The starting design is an 86-residue minibinder, a long N-terminal loop followed by two helices, set against a Glyoxalase/Bleomycin resistance protein/Dioxygenase superfamily protein from Bacteroidota. Every structure here, and every gain, loss or neutral effect, is computed rather than measured.

Target sequence: MSKLTVKTIDHVLISIPIGSRAEAVNFYTKILGFDYIAKDHTPTAEWFQLGDKQLHIREEENINNSESNRHLALVVENLEAAKTYLESQKIDISRSTKIEGRERIFFRDLWGNRFELVEIT

Starting design: NDDNDNNPDKPESPAAERRSAAARRPVRLRMLQAMLPEVKAEIRRLRRALRAGRAGRAETARLRRKLRRQIRRKRQVIRRIRALLQ

Predicted starting complex, target first:
């Protein structure tokens, strides 16, 4: 009997407060530029395409994203351009300790979900 | 993908978290203000489509559901703009 064999990540789900769904779709598409996945059915989560993976966002009660260091790490081709863009949108960014071969910054969405942007060199 | 305590720019404390949350408020307000005319335009489009009477029964029901959703969104956006401006 082999152990659990996982090929890859298919998607990640993050949470937003109840009632924020339409705002979240607007933020992720209009401000972050993520590709929205429209569905024939109305799912309980909003879906976005990120390369060959998906981001799912759903409403949940009693969340406190801002107090968690939990995050997704997203690969970008040009971190300096990403930094400049986020700053132009007045989105606070933070930097991490330099890791050899990995330039990275952090930001949070409007509901406190934390993201790392990494450029692999 | 490590997020460690040595990150000098991360929120650290309840006070730092309050500053981070406060910094997000103007971005949220600007976004909501930009959403409002778009929601209003979609409501107008849906009302015109329903008044034209060209859709079959199933499509008319779908358009009515969309319209009700957009009216709720408009009200919610207005409430949140008001709350952020207080």
């Amino acid at each position: 009997m082999s152990k659990l064999t996982v090929k890859t990540i298919d998607h990640v789900l993050i949470s937003i407060p109840i009632g924020s769904r339409a705002e979240a779709v607007n933020f992720y598409t209009k401000i972050l530029g993520f590709d929205y996945i429209a569905k024939d059915h109305t799912p309980t989560a909003e879906w976005f395409q990120l390369g060959d993976k998906q981001l799912h966002i759903r409403e949940e009660e009693n969340i406190n994203n801002s107090e968690s260091n939990r995050h997704l790490a997203l690969v970008v081709e040009n971190l300096e351009a990403a930094k400049t863009y986020l700053e132009s949108q007045k989105i606070d960014i933070s930097r991490s300790t330099k890791i050899e071969g990995r330039e990275r910054i952090f930001f949070r969405d409007l509901w406190g979900n934390r993201f790392e942007l990494v450029e692999i060199t | 993908n490590d997020d460690n305590d040595n990150n000098p720019d991360k929120p650290e404390s309840p006070a730092a978290e309050r500053r981070s949350a406060a910094a997000r408020r103007p971005v949220r307000l600007r976004m909501l203000q930009a959403m409002l005319p778009e929601v209003k335009a979609e409501i107008r489009r849906l009302r015109r489509a329903l008044r034209a009477g060209r859709a079959g029964r199933a499509e008319t029901a779908r358009l009515r559901r969309k319209l009700r959703r957009q009216i709720r969104r408009k009200r919610q956006v207005i409430r949140r703009i008001r709350a952020l401006l207080q």

The binder's first helix makes most of the contacts. Its M31 nestles among target E23, N26, F27, I31 and L110, flanked by binder V27 and M35, while its R28 and E38 form salt bridges with target E23 and K30, respectively. The second helix meets target G19, A22 and E23, and the loop reaches target S94 and R104. Each candidate is compared with the parent sequence, the best design up to that point.

## Candidate 1: positions 9 and 76

What happens when the binder loses a loop charge through D9Q and a polar group on its second helix through Q76L?

Prediction: The modelled interface is essentially unchanged, and the parent sequence stays. Q9 leaves target S94 and only grazes N69, H71, F106 and R114. Leucine cannot make the hydrogen bond that Q76 offers the backbone of target G19, so that bond appears dispensable.

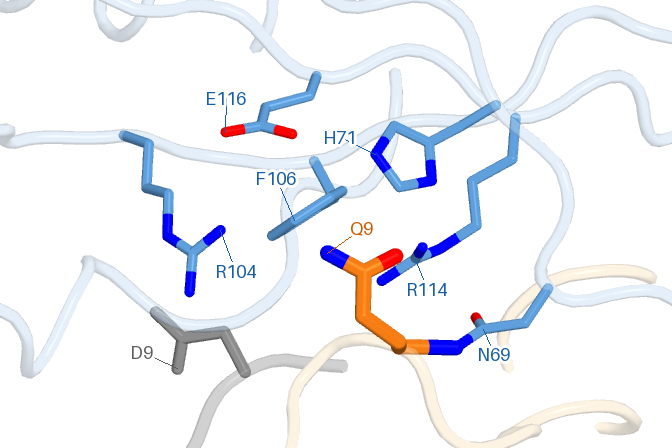
D9Q near target N69, H71, F106 and R114, with the old binder laid onto the new pose, the old side chain gray, the new one orange and target residues blue. Each close-up shows one of several predicted models, with close polar atoms joined by dashes; the text counts only contacts that most of the models share.

## Candidate 2: positions 3 and 28

How does the complex respond to D3W in the loop and a charge reversal, R28D, on the first helix?

Prediction: The pair is predicted to destabilize the complex severely and is discarded. The binder can no longer be placed reliably. In the parent sequence, D3 only brushes target R104, whereas R28 pairs with target E23 and rests on L110. An aspartate facing E23 would probably be repelled, though the two substitutions are not separated here.

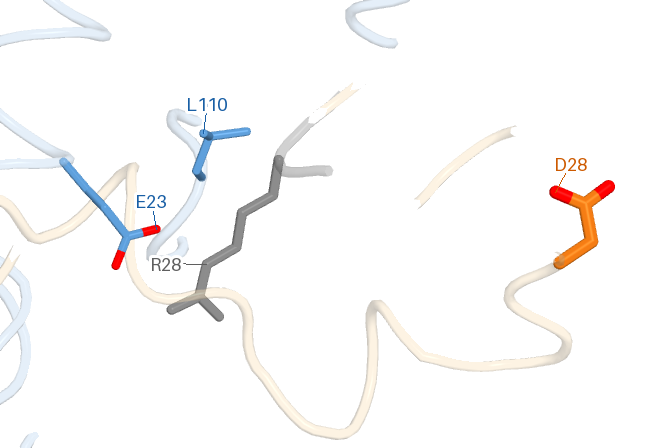
R28D beside target E23 and L110, laid onto the earlier design's pose.

## Candidate 3: positions 7 and 10

Does it matter if one loop side chain grows, N7W, while another shrinks, K10S?

Prediction: Computed stability hardly moves, and neither substitution is kept. N7 skims target S96, F106 and R114, while W7 finds no lasting partner. Position 10 has none before or after, so its identity seems to matter little here.

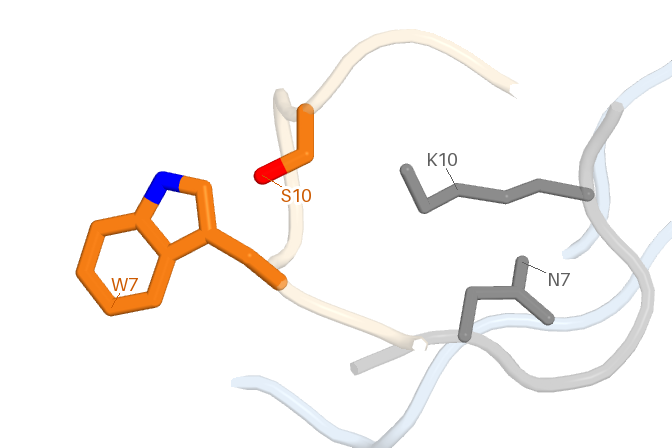
N7W and K10S, with the old binder laid onto the new pose and no target residue near enough to draw.

## Candidate 4: positions 1 and 10

What do two glutamines in the loop, N1Q and K10Q, do?

Prediction: The modelled interface holds level, leaving the parent sequence in place. Position 1 stays unengaged, and position 10 gains only a glancing contact with target R114. Elsewhere, binder P8 settles on target R104 and binder E17 pairs with target R108, without any clear net benefit.

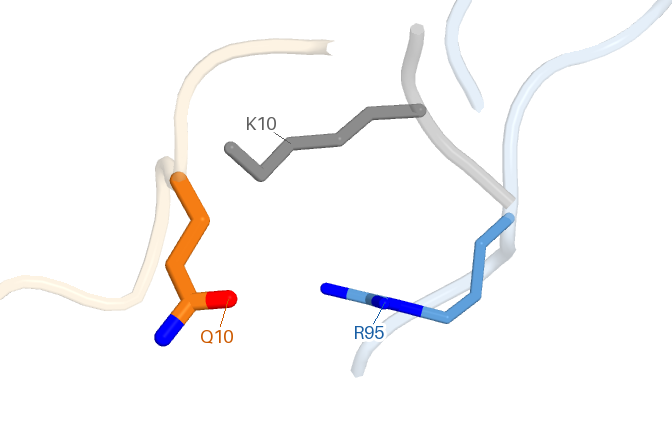
K10Q near target R95, with the old binder laid onto the new pose.

## Candidate 5: positions 31 and 35

What follows from replacing both methionines of the first helix, with M31R and M35L?

Prediction: The modelled interface deteriorates sharply, and the pair is dropped. No dependable arrangement of the two proteins emerges. M31 normally lies against the hydrophobic F27, I31 and L110 of the target, where burying a charged arginine is likely to be costly. M35L may also disturb the fit against target A22, E23 and N26.

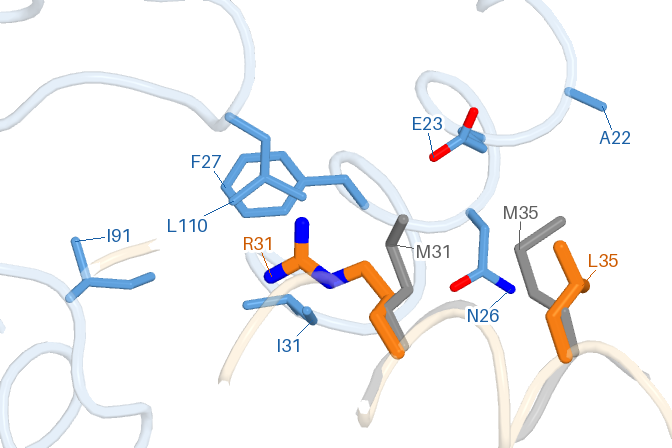
M31R and M35L by target A22, E23, N26, F27, I31 and L110, laid onto the earlier design's pose.

## Candidate 6: positions 12 and 73

Suppose the loop takes E12P and the second helix takes R73I: what changes?

Prediction: Together they are predicted to stabilize the complex, and this candidate becomes the parent sequence. E12 has no steady partner, but P12 lies against target E67, S68 and N69. Proline may stiffen the loop while removing an acid near E67. I73 rests on target A22 as the arginine did, and binder Q76 loses its hydrogen bond to target G19. The new contacts point toward P12, but either substitution could contribute.

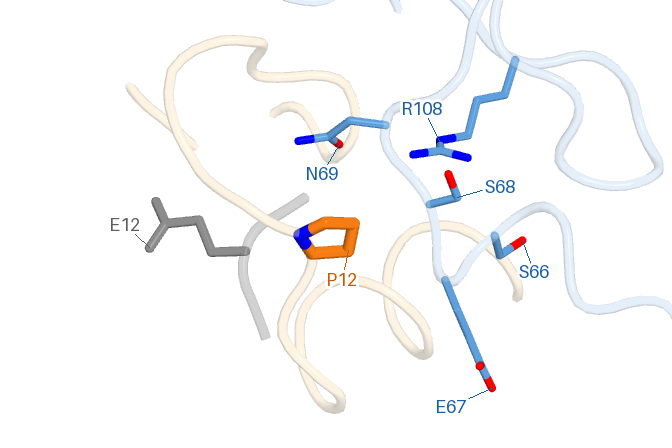
E12P beside target S66, E67, S68, N69 and R108.

## Candidate 7: positions 28 and 32

How do R28K and L32N fare, a helical turn apart and both facing target E23?

Prediction: The computed effect is neutral, so neither is carried forward. K28 touches target E23 and L110 but lacks the arginine's salt bridge, while N32 swaps leucine's packing for a hydrogen bond to E23. One polar interaction may be compensating for the other.

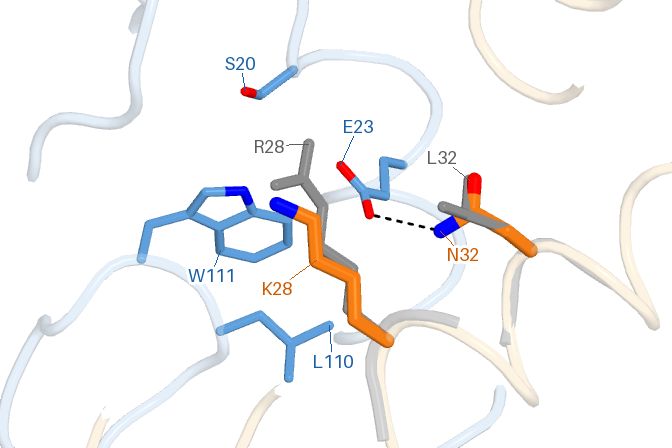
R28K and L32N with target S20, E23, L110 and W111.

## Candidate 8: positions 7 and 32

And if position 32 becomes aromatic, L32Y, alongside N7Q in the loop?

Prediction: This is predicted to destabilize the complex greatly, and the parent sequence stands. The binder's placement becomes uncertain. N7 has no lasting contact to lose, so suspicion falls on position 32, where leucine lies against target E23. With the smaller asparagine tolerated, tyrosine may simply be too bulky.

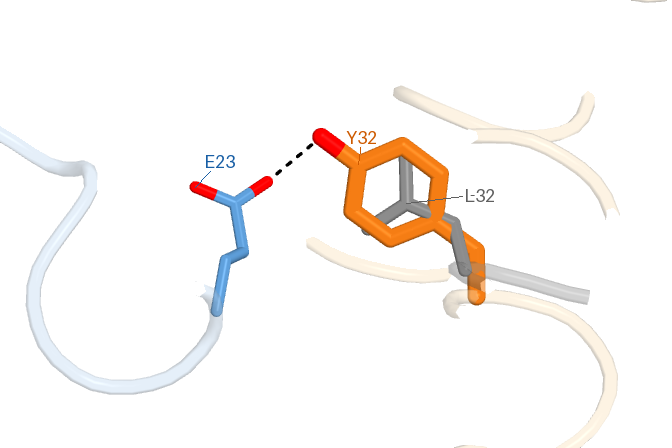
L32Y next to target E23.

## Candidate 9: positions 17 and 31

What comes of combining E17R with M31N along the first helix?

Prediction: The modelled interface deteriorates badly, and the candidate is set aside. It yields no trustworthy pose. In the parent sequence, E17 touches target S66 and sits near the like-charged E67, so arginine looks chemically reasonable there. The likelier culprit is M31N, which offers a short polar amide to target F27, I31 and L110.

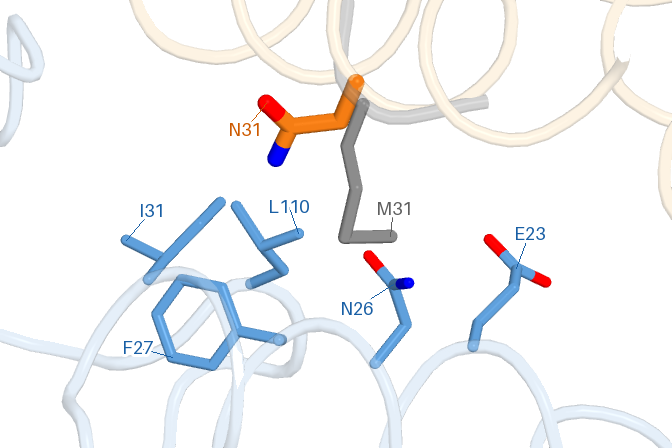
M31N among target E23, N26, F27, I31 and L110, laid onto the earlier design's pose.

## Candidate 10: positions 17 and 81

What if E17R is paired with I81L on the second helix?

Prediction: The modelled interface improves, and both substitutions enter the parent sequence. R17 keeps the contact with target S66 and now lies against E67, plausibly relieving the repulsion between two acids. Binder A23 also meets target D92. Position 81 has no steady target contact either way, so R17 is the probable contributor, which strengthens the case against M31N in candidate 9.

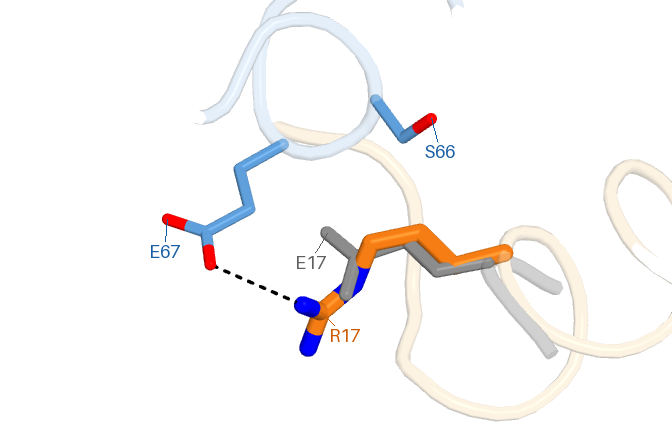
E17R beside target S66 and E67.

## Candidate 11: positions 5 and 31

How does a branched side chain on the first helix, M31I, do together with D5W in the loop?

Prediction: Modelled stability stays about the same, and the parent sequence is retained. The binder's new isoleucine still meets target N26, F27 and I31, though no longer E23 or L110. W5 trades a salt bridge with target R114 for packing on R108. Nearby contacts rearrange, with binder V27 reaching target F27 and binder R28 pairing again with target E23. Set beside arginine and asparagine, isoleucine suggests that position 31 chiefly needs to be hydrophobic.

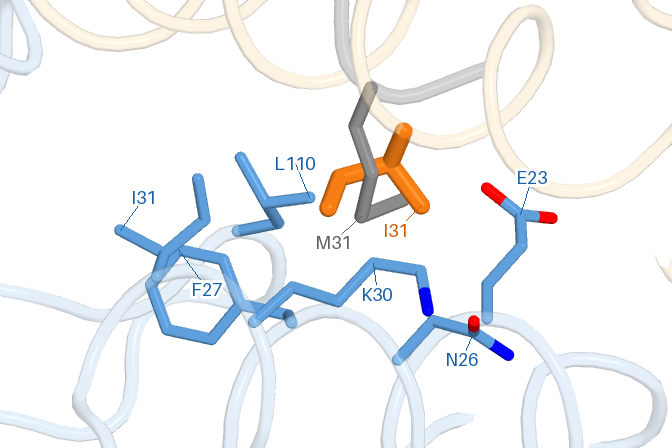
M31I among target E23, N26, F27, K30, I31 and L110.

## Candidate 12: positions 28 and 81

Where do R28Y and a return to isoleucine, L81I, take the design?

Prediction: They are predicted to stabilize the complex, giving a new parent sequence. R28 had been resting on target L110 and hydrogen bonding to its backbone. Y28 lies against target E23, L110 and W111 and forms hydrogen bonds with E23 and W111, although binder R80 loses its packing on E23. A broad ring with a polar tip seems to suit this mixed surface, and since position 81 remains unengaged, tyrosine probably accounts for the gain.

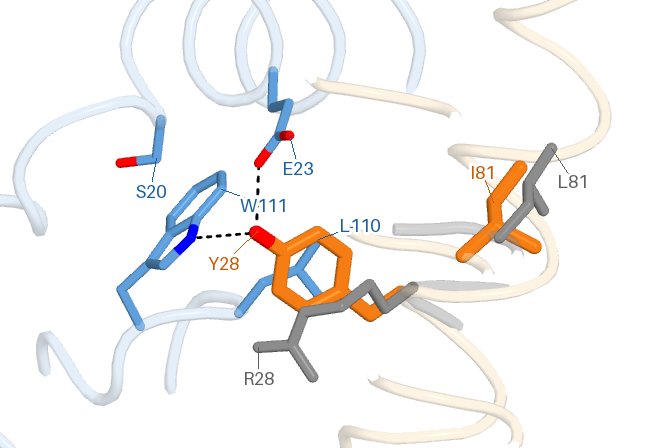
R28Y and L81I, shown with target S20, E23, L110 and W111.

## Candidate 13: positions 11 and 28

What is the effect of Y28L, accompanied by P11Q in the loop?

Prediction: The modelled interface deteriorates steeply, and both are rejected. L28 retains only target L110, giving up the packing and hydrogen bonds with E23 and W111. Q11 gains a hydrogen bond to the backbone of target E67, which proline merely grazed, but binder N6 loses its bond to target R95 and binder M35 leaves target A22. Leucine apparently lacks tyrosine's reach and polarity.

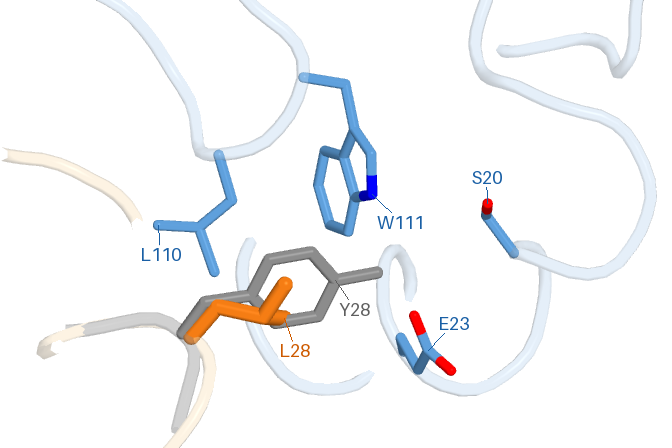
Y28L with target S20, E23, L110 and W111.

## Candidate 14: positions 8 and 28

How does Y28L fare with a different loop partner, P8D?

Prediction: This pair is also predicted to destabilize the complex, though less drastically, and is not kept. P8 only brushes target N69, whereas D8 forms salt bridges with target R104 and R114. Yet L28 again holds only target L110, and binder M35 again leaves target A22. The shared loss of tyrosine is the simplest explanation for both declines.

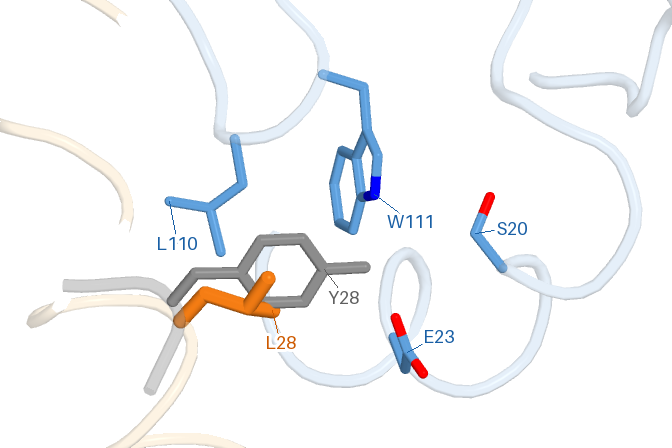
Y28L in this candidate, beside target S20, E23, L110 and W111.

## Candidate 15: positions 4 and 38

What happens with N4T in the loop and E38V on the first helix?

Prediction: The complex is predicted to be strongly destabilized, so the parent sequence remains. The binder finds no convincing position. N4 has no steady partner, while E38 forms a salt bridge with target K30 that valine cannot make. Losing that charge pair is the more plausible cause, although it is not tested alone.

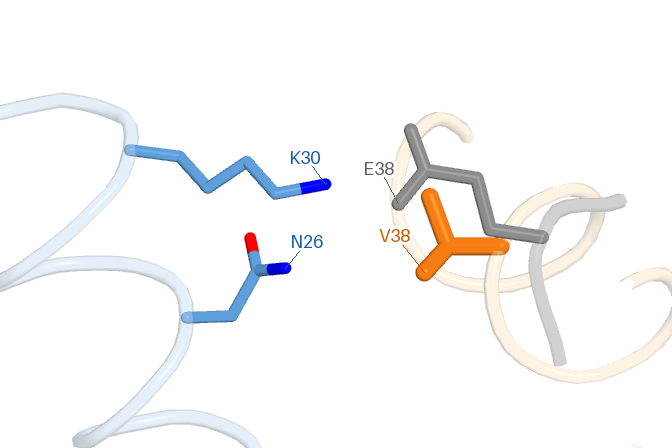
E38V near target N26 and K30, laid onto the earlier design's pose.

## Candidate 16: positions 5 and 17

What if two charged binder residues turn neutral and polar, through D5T and R17N?

Prediction: The modelled interface deteriorates heavily, and neither substitution survives. With no reliable pose, only the old contacts offer clues. D5 pairs with target R108 and makes a backbone hydrogen bond to R114, while R17 lies along target S66 and E67. Each replacement removes a charge that complements the target, and either or both could be responsible.

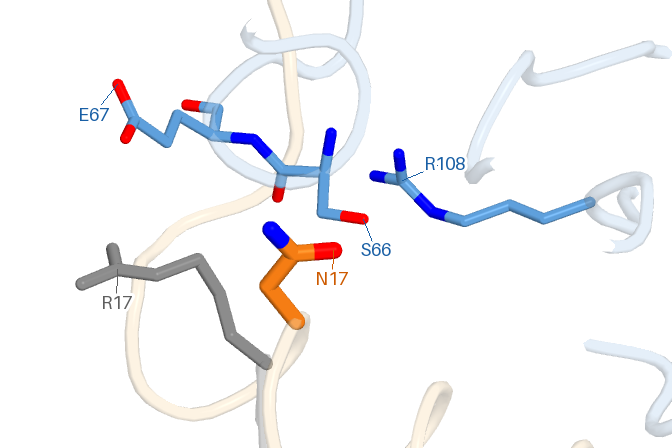
R17N by target S66, E67 and R108, laid onto the earlier design's pose.

## Candidate 17: positions 8 and 10

How does a more acidic loop, with P8D and K10D, compare?

Prediction: The modelled interface is about as good as before, and the parent sequence is unchanged. Where P8 made little contact, D8 pairs with target R114 and hydrogen bonds to S94 and N69. D10 preserves the lysine's backbone bond to N69. However, binder D5 and N6 lose contacts with target R114, R95 and S96, so the loop seems to exchange one grip for another.

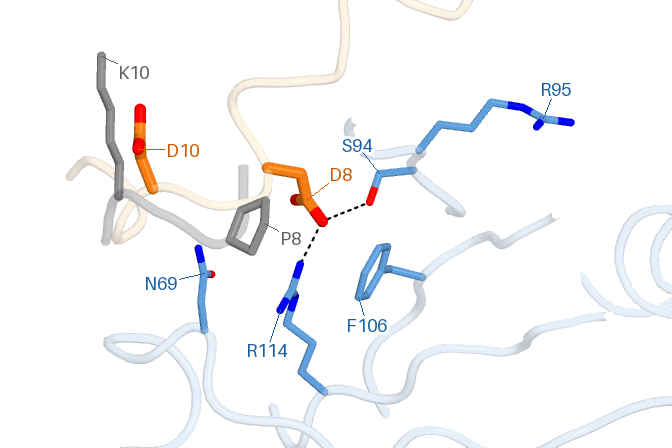
P8D and K10D near target N69, S94, R95, F106 and R114, with the old binder laid onto the new pose.

## What this target wants

The best design overall is candidate 12, which carries E12P, E17R, R28Y and R73I and is predicted to form a far better complex than the starting design.

Final sequence: NDDNDNNPDKPPSPAARRRSAAARRPVYLRMLQAMLPEVKAEIRRLRRALRAGRAGRAETARLRRKLRRQIRIKRQVIRRIRALLQ

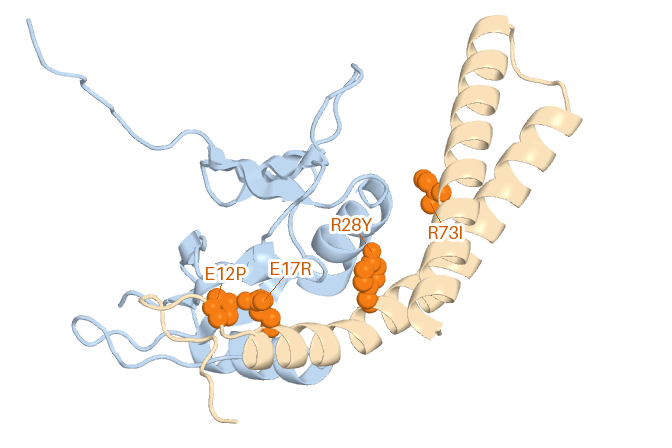
The whole final complex, with the target pale blue, the binder pale orange and the side chains that differ from the start as orange spheres.

The predictions favor an interface carried by the binder's first helix. Position 31 needs a hydrophobic side chain, methionine or isoleucine, against target F27 and I31, with binder V27 and M35 packing on either side. Tyrosine does best at position 28, spanning target E23, L110 and W111. Around this center, the favored charges complement the target: arginine at 17 beside target E67, and glutamate at 38 opposite target K30. Proline at 12, against target E67 and S68, is favored in combination with isoleucine at 73 on target A22.

Because the substitutions come in pairs, the cautions are inferences. The predictions argue against a charged or polar residue at binder position 31, aspartate or leucine at 28, a bulky ring at 32, and removing the charge at 38 or those at 5 and 17 together. They show little reward for extra contacts from the first ten residues of the loop, which shift readily from one candidate to the next.